# Reshaping a minibinder against MESH1

Our target was guanosine-3',5'-bis(diphosphate) 3'-pyrophosphohydrolase MESH1.

Target sequence: MGSEAAQLLEAADFAAHKHRQQRRKDPEGTPYINHPIGVARILTHEAGITDIVVLQAALLHDTVEDTDTTLDEVELHFGAQVRRLVEEVTDDKTLPKLERKRQQVEQAPHSSPGAKLVKLADKLYNLRDLNRCTPTVFSTLSSKLLHDIRQSS

Starting binder: SSEEINKKFLKLARKVKKEHNKYIAFLEEVLKDGPKNSPEYKKLDIDIIQKQLEFELEVKAILVPKVPEKERKEYEKEFKQKLKEYKEFVKKYL

A model of the two together, with the target as the first chain:
């Protein structure tokens, strides 16, 4: 296994490839890869997290949820610990929204510390992104603004 | 150490709450002058309430196992109350 710097770059490169056609829903259509990099950066720079498994999981946390990436593929490339964290932070979108929230609530005591850190950093990134973009689109209520509010729930 | 990890966890949680409060304040400002009888206004108002309830549940679910022991019973009570409010909201509006 390479250095931790190499391990971070491997995860970032993998995520950048998987998200290459994906864009954020902001008005500028920011490349999606900025999100997992930003989430990992919050963990290192604002929470002092150095655990490579947690940081790789942060870089990969949307690959299974948003792309054709499987958990088996994550395990093959990054090992069982990273696979386990990514699995913990991946929603089952086949369930109704209320059921997803109920499962989230019931599983919270059992979530690993690493998964909780990734979820908090993800939430922080998304809220900052919303707060940055909201003044840009604010003038009148619109179908897009209402749609964006419903999608973040 | 476990104590150091909890400090990092709480530091992030406080930042999340600060940003959430900024977002809610913005949304309340959007509603302030809107046409209150319009379907669009009512739908936005419902969506804002949904986001507040879902955010509170999400944060409490993440934080429950890290709450100091002396506060845990009260946090669990608040969590159960919020879950009940959310279920009633979904049944009535969604």
């Amino acid at each position: 296994m390479g250095s931790e710097a190499a391990q971070l770059l491997e995860a970032a490169d993998f995520a950048a490839h998987k998200h290459r056609q994906q864009r954020r829903k902001d008005p500028e259509g920011t490349p999606y890869i900025n999100h997992p990099i930003g989430v990992a950066r919050i963990l290192t720079h604002e929470a002092g997290i150095t655990d490579i498994v947690v940081l790789q999981a942060a870089l990969l946390h949307d690959t299974v949820e948003d792309t054709d990436t499987t958990l088996d593929e994550v395990e093959l490339h990054f090992g069982a610990q990273v696979r386990r964290l990514v699995e913990e932070v991946t929603d089952d979108k086949t369930l109704p929204k209320l059921e997803r929230k109920r499962q989230q609530v019931e599983q919270a005591p059992h979530s690993s510390p690493g998964a909780k850190l990734v979820k908090l950093a993800d939430k922080l990134y998304n809220l900052r992104d919303l707060n940055r973009c909201t003044p840009t689109v604010f003038s009148t209520l619109s179908s897009k603004l209402l749609h964006d509010i419903r999608q973040s729930s | 150490s476990s104590e150091e990890i909890n400090k990092k966890f709480l530091k992030l949680a406080r930042k999340v709450k600060k940003e959430h409060n900024k977002y809610i304040a913005f949304l309340e400002e959007v509603l302030k002058d809107g046409p209150k009888n319009s379907p669009e206004y009512k739908k936005l108002d419902i969506d804002i309430i949904q986001k507040q309830l879902e955010f509170e549940l999400e944060v409490k679910a993440i934080l429950v196992p890290k709450v100091p022991e002396k506060e845990r019973k009260e946090y669990e009570k608040e969590f159960k109350q919020k879950l009940k409010e959310y279920k009633e909201f979904v049944k009535k509006y969604l």

Every structure and every effect of a sequence change here was predicted by computer rather than measured.

## The second helix

Let's begin with the binder's proline 65 to alanine, judged against the starting design, our first reference. The proline had no consistent contact with MESH1. Predicted affinity held steady, so the reference stayed. Alanine only grazed the target's Lys116, and although binder Ile62 and Val64 gained contacts with target Lys116 and Pro109, these apparently added little.

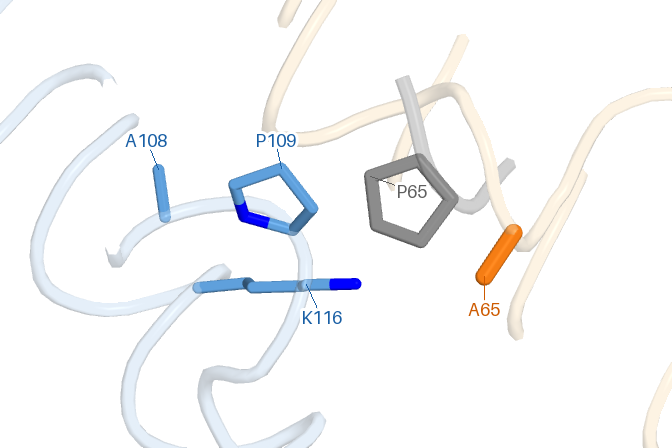
Proline 65 to alanine, with the old side chain in gray, the new one in orange, and target Ala108, Pro109 and Lys116 in blue. Throughout, dashed lines are the polar contacts of just the one model drawn; the text follows the consensus of the predictions, so the two can differ.

Next came glutamate 58 to tyrosine. The glutamate formed salt bridges with the target's Lys101 and Lys123 and lay against its Gln104. The variant tied in silico and was set aside. Tyrosine merely brushed Gln104, so those bridges may have been worth less than they looked, as often happens where water competes for the charges.

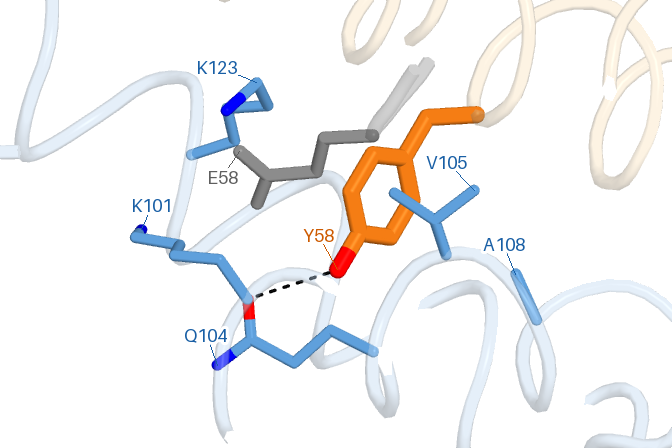
Glutamate 58 to tyrosine, with target Lys101, Gln104 and Lys123.

## The first helix and the loop beyond it

The third round changed alanine 13, which lightly touched the target's Leu120, to glutamate. Predicted affinity hardly moved, and alanine stayed. The glutamate touched Leu120 just as lightly, while the binder shifted and brought its Ile62 against target Lys116, perhaps accommodating the larger side chain.

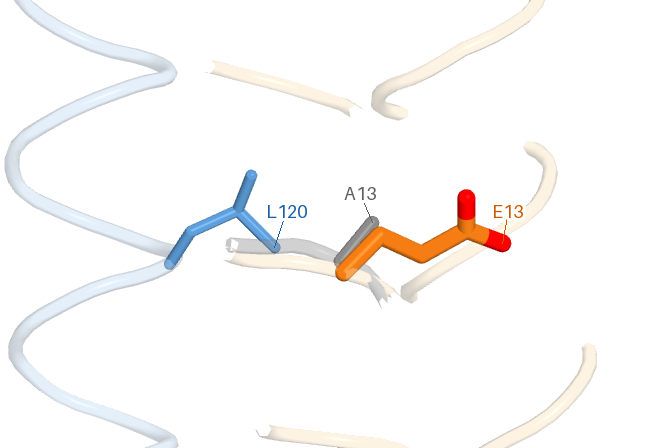
Alanine 13 to glutamate, with target Leu120.

Now consider glycine 34 to phenylalanine, at a loop position with no persistent target contact. Predicted affinity rose, and this design became the reference. The phenylalanine found no lasting partner either, so the contacts did not explain the gain. Replacing a flexible glycine may have restricted the loop, but that is conjecture.

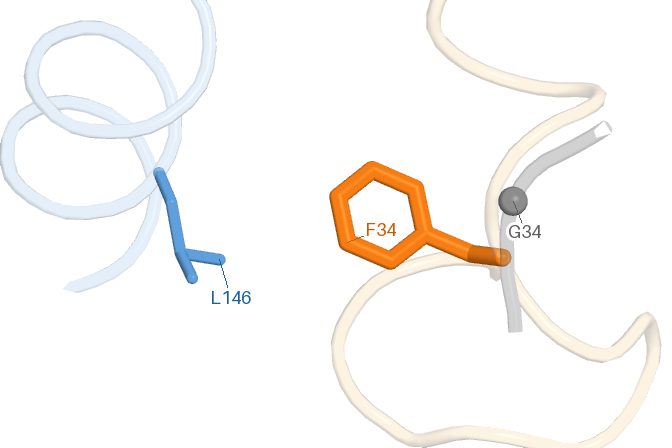
Glycine 34 to phenylalanine, with target Leu146.

## Around the target's Leu120 and Leu124

The following round paired leucine 12 to phenylalanine with leucine 44 to tyrosine. Leu12 rested on the target's Ala47 and Leu120, while Leu44, on the second helix, skimmed its Ile149. The pair underperformed in silico and was dropped.

Notice that both new rings found more partners: Phe12 added the target's Ile42, Ala121 and Leu124, and Tyr44 met its Ser143 and Leu146. But binder Lys8 lost its hold on target Ala47, Gly48 and Ile49, including a hydrogen bond. The bulkier Phe12 may have pushed that part of the helix away, though neither replacement was tested alone.

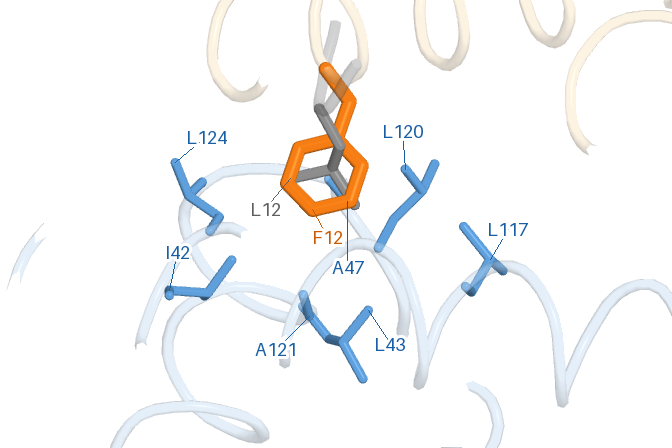
Leucine 12 to phenylalanine, with target Ile42, Ala47, Leu120, Ala121 and Leu124.

What about valine 16 to alanine? This first-helix valine touched the target's Leu120, Lys123 and Leu124. Predicted affinity was essentially unchanged, and the reference stood. Alanine reached only Leu124, suggesting that valine's extra bulk contributed little.

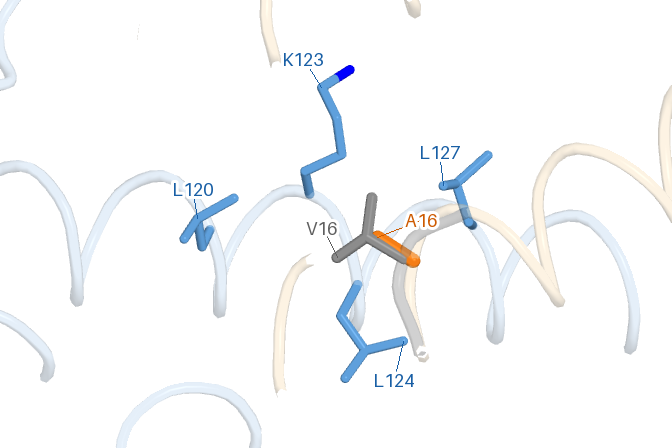
Valine 16 to alanine, with target Leu120, Lys123 and Leu124.

## Toward the target's C-terminal end

Farther along the first helix came tyrosine 23 to leucine, where the ring lay against target Leu130 and Asn131. The variant matched the reference in silico and was not kept. Leucine met target Ile149 instead, and binder Leu44 and Lys51 reached target Arg150, in what looked like an even trade.

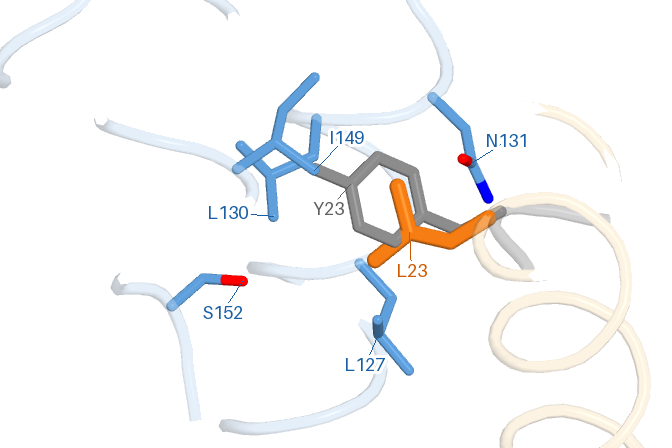
Tyrosine 23 to leucine, with target Leu130, Asn131 and Ile149.

Glutamate 40 to aspartate shortened a second-helix residue that had no regular target partner. Predicted affinity stayed level, and glutamate remained. Aspartate touched target Leu146, and binder Tyr23 gained a hydrogen bond to target Ser152. A charged group against a leucine probably offered little.

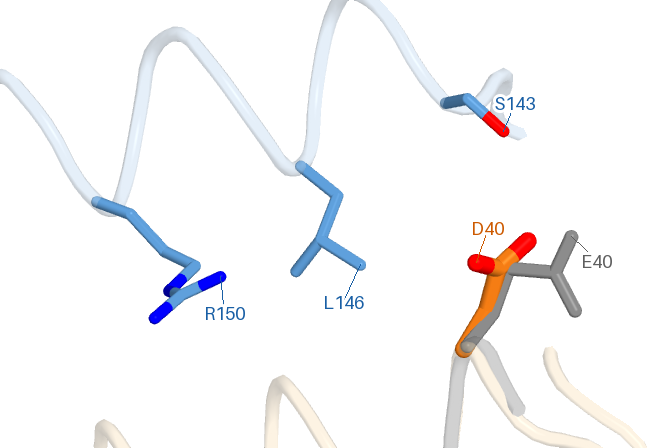
Glutamate 40 to aspartate, with target Ser143, Leu146 and Arg150.

On the same helix, phenylalanine 55 to tryptophan enlarged a ring that had no stable target contact in this reference. The result was a computed tie, and the replacement was left behind. Tryptophan made no stable contact either, so its extra surface presumably went unused.

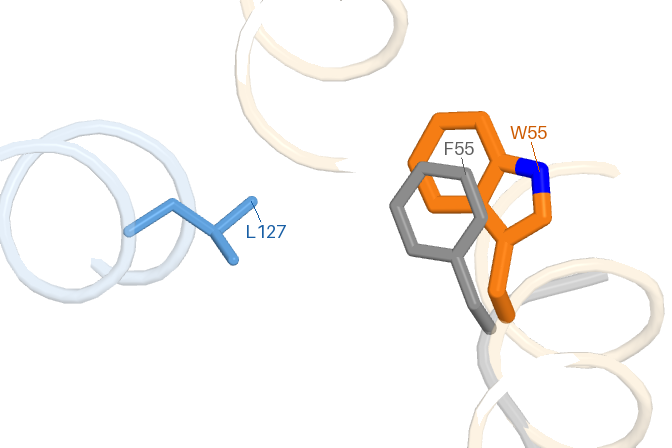
Phenylalanine 55 to tryptophan, with target Leu127.

## The leucine patch and its flanking lysines

Back on the first helix, we come to phenylalanine 9 to leucine. The ring sat against the target's Lys116 and Leu117. This variant outperformed the reference in silico and took its place. Leucine kept both partners and added target Leu120. Binder Ile5 also reached target Pro113, and the backbone of binder Ile62 hydrogen-bonded to Lys116. A smaller hydrophobic side chain plausibly let the helices settle more snugly.

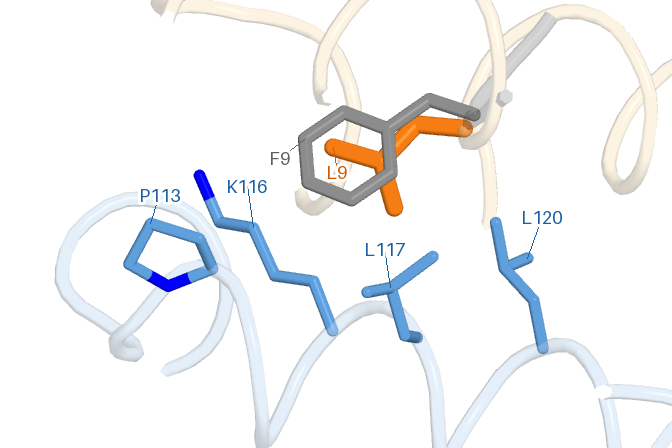
Phenylalanine 9 to leucine, with target Pro113, Lys116, Leu117 and Leu120.

Glutamate 58 to arginine then reversed the charge that bridged the target's Lys101 and Lys123. Predicted affinity showed no real change, and glutamate was retained. Arginine lost both bridges and sat near the positive Lys123, while binder Tyr23, Leu27 and Leu44 gained contacts elsewhere. As with tyrosine here, the bridges seemed dispensable or readily offset.

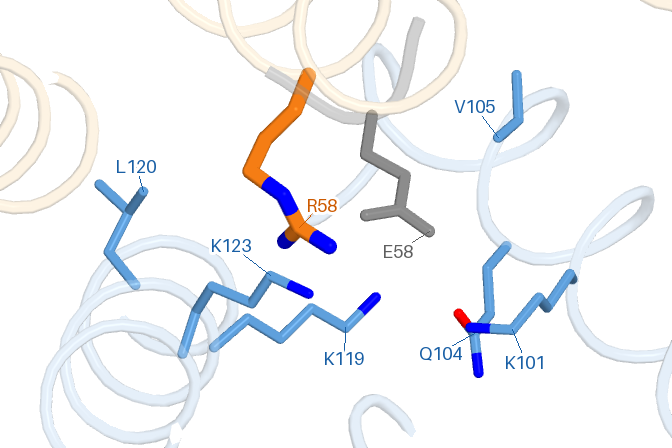
Glutamate 58 to arginine, with target Lys101 and Lys123.

Take lysine 8 to leucine next. The lysine leaned on target Ala47 and hydrogen-bonded to the backbone of target Gly48. The two designs performed alike in silico, so lysine stayed. Leucine kept only the Ala47 contact, which suggests that losing this hydrogen bond was not enough to explain the fall in round five.

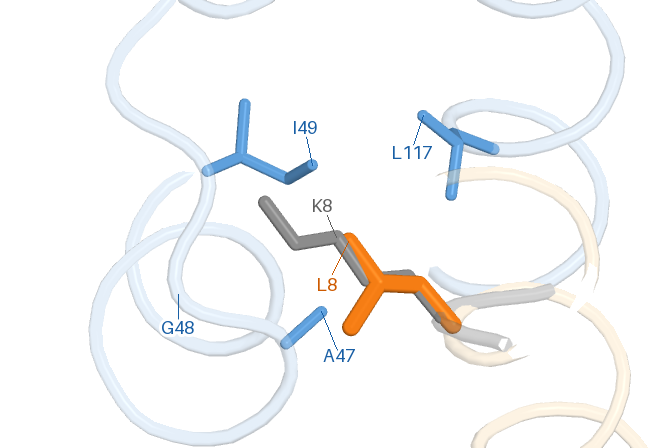
Lysine 8 to leucine, with target Ala47, Gly48 and Ile49.

Valine 16 to alanine then returned, alongside lysine 66 to valine on the second helix. Val16 touched target Leu120, Lys123 and Leu124, and Lys66 lay near the target's Lys116. Predicted affinity rose, and both replacements entered the reference.

Val66 now rested against Lys116, Ala16 kept Leu124, and binder Ala13 and His20 reached target Leu120 and Leu127. Since Ala16 alone had been neutral, relief of repulsion between the lysines is an attractive explanation. But Val66 was never tried alone and the reference had since changed, so the credit belongs to the pair.

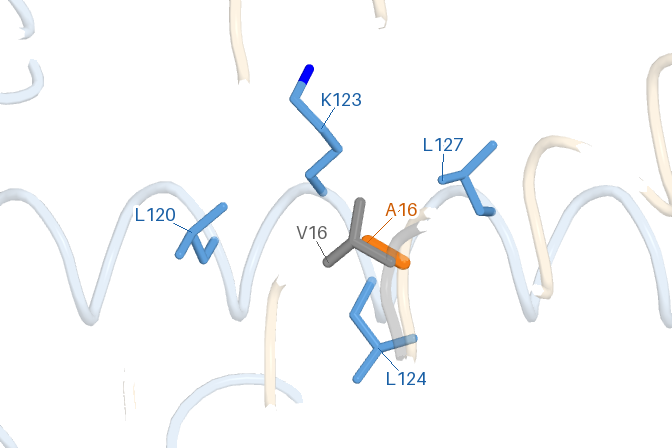
Valine 16 to alanine, with target Leu120, Lys123, Leu124 and Leu127.

## The surrounding charged and aromatic positions

Lysine 15 to threonine altered a first-helix residue that formed a salt bridge with the target's Glu46, touched its Leu124 and sat near its Arg128. Predicted affinity was flat, and the reference stood. Threonine kept Leu124 while shedding both an attraction and a repulsion, which may have cancelled.

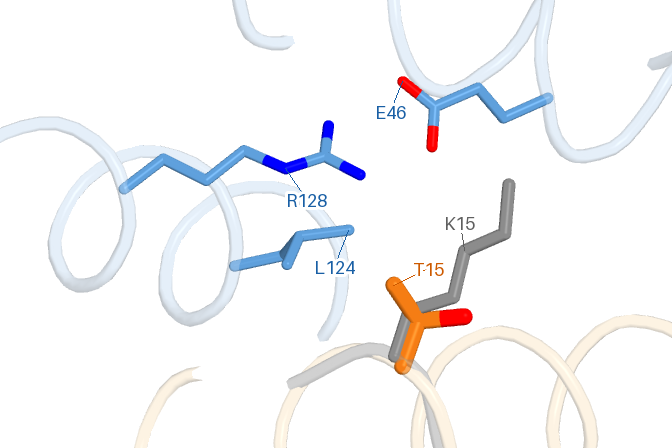
Lysine 15 to threonine, with target Glu46, Leu124 and Arg128.

Glutamate 54 to glycine removed a second-helix side chain that lay along target Lys101. The variant drew level in silico and went no further. Glycine scarcely reached the lysine, so that contact was probably a minor one.

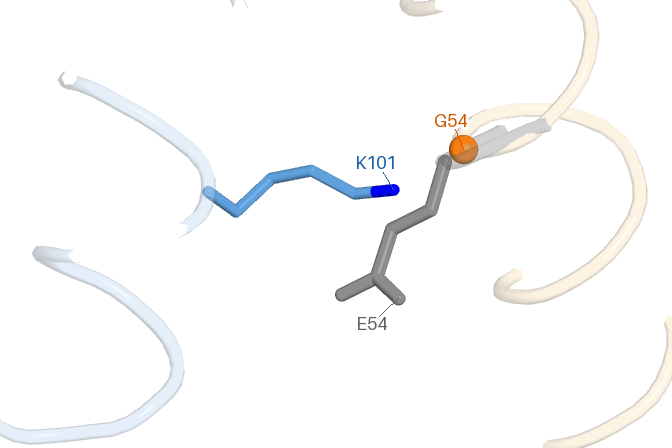
Glutamate 54 to glycine, with target Lys101.

Then came tyrosine 23 to glutamine, with the ring now resting on target Leu130. Predicted affinity neither rose nor fell appreciably, and tyrosine stayed. Glutamine only grazed the target's Leu130, Asn131 and Thr134. Like leucine earlier, it suggested that this position did not need a ring.

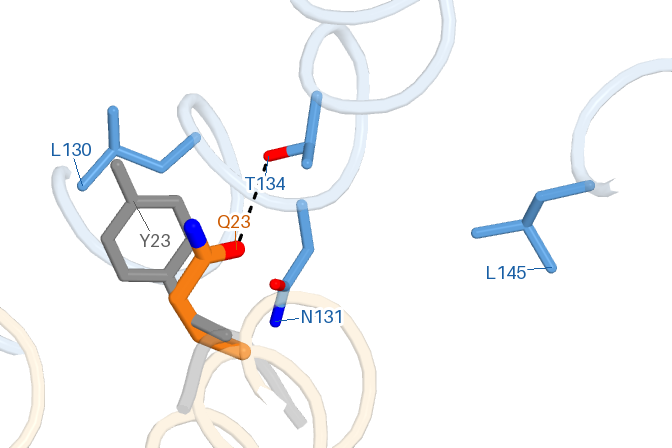
Tyrosine 23 to glutamine, with target Leu130, Asn131 and Thr134.

On the third helix, tyrosine 86 to phenylalanine took the hydroxyl off a ring touching target Lys101. This made no clear difference in silico and was not adopted. Phenylalanine held the same contact, so the hydroxyl appeared unnecessary.

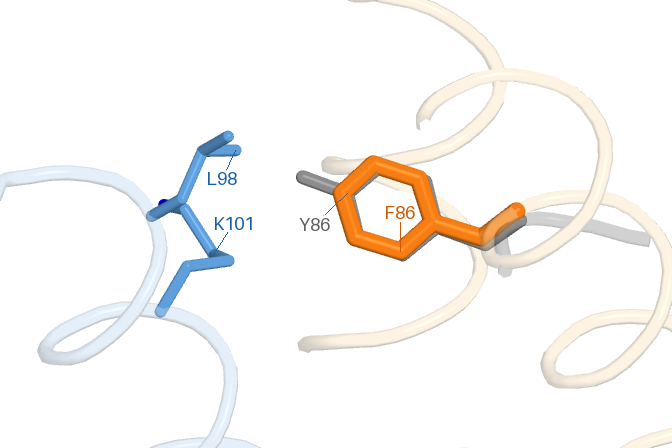
Tyrosine 86 to phenylalanine, with target Leu98 and Lys101.

Another round combined tyrosine 23 to phenylalanine with valine 59 to glutamate. The tyrosine touched target Leu130, and the second-helix valine touched target Lys123. Predicted affinity remained about the same, and neither was kept. Phe23 added the target's Thr134 and Ile149, but Glu59 formed no lasting contact, despite its opposite charge to Lys123. Binder Phe55, Glu58 and Ile62 also lost some packing, so gains on one helix may have balanced losses on the other.

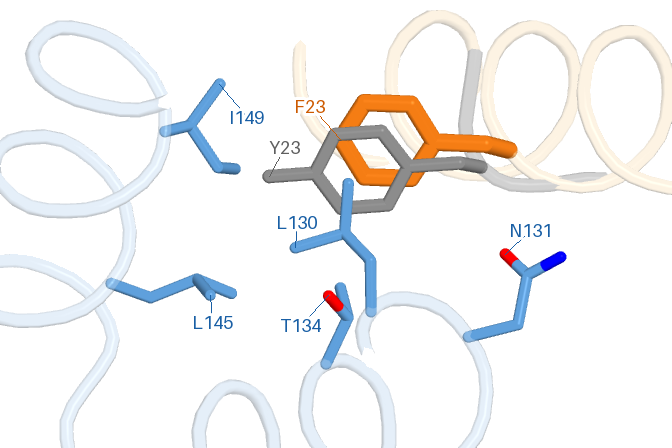
Tyrosine 23 to phenylalanine, with target Leu130, Thr134 and Ile149.

## The whole interface

The best design was the reference from round thirteen. It carried phenylalanine 9 to leucine, valine 16 to alanine, glycine 34 to phenylalanine and lysine 66 to valine. It far outperformed the start in silico, and its interface was predicted with confidence.

Final binder: SSEEINKKLLKLARKAKKEHNKYIAFLEEVLKDFPKNSPEYKKLDIDIIQKQLEFELEVKAILVPVVPEKERKEYEKEFKQKLKEYKEFVKKYL

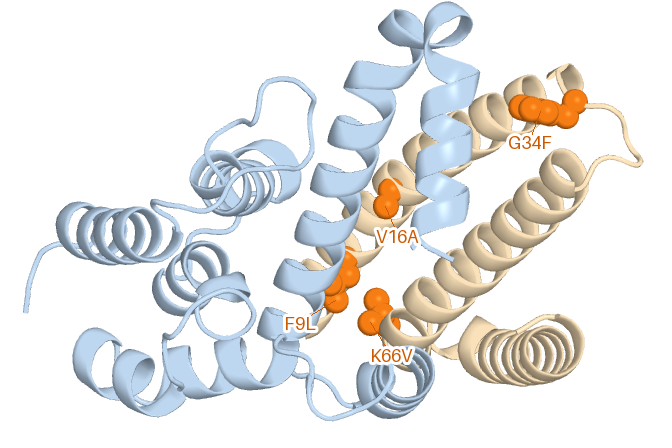
The final complex, with the target in pale blue, the binder in pale orange and the side chains that differ from the start as orange spheres.

So what did MESH1 want from a binder? The predictions favored modestly sized hydrophobic side chains against the target's Leu117, Leu120 and Leu124, supplied by binder Leu9, Leu12, Ala13 and Ala16. Beside target Lys116 and binder Ile62, they favored an uncharged Val66, at least together with Ala16. They also preferred phenylalanine to glycine at loop position 34, for reasons the contacts left open.

Around that core, binder Glu19 hydrogen-bonded to target Asn131, and binder Phe26 and Val30 covered target Phe138, though none of the three was varied. Binder positions 8, 15, 23, 54, 58 and 86 tolerated the replacements tried, even where salt bridges were lost.

The things to avoid, by these predictions, were a bulky ring at position 9, aromatics at 12 and 44 together, and probably a positive charge facing the target's Lys116. A comfortable fit on the leucine patch seemed to matter more to predicted affinity than simply adding contacts.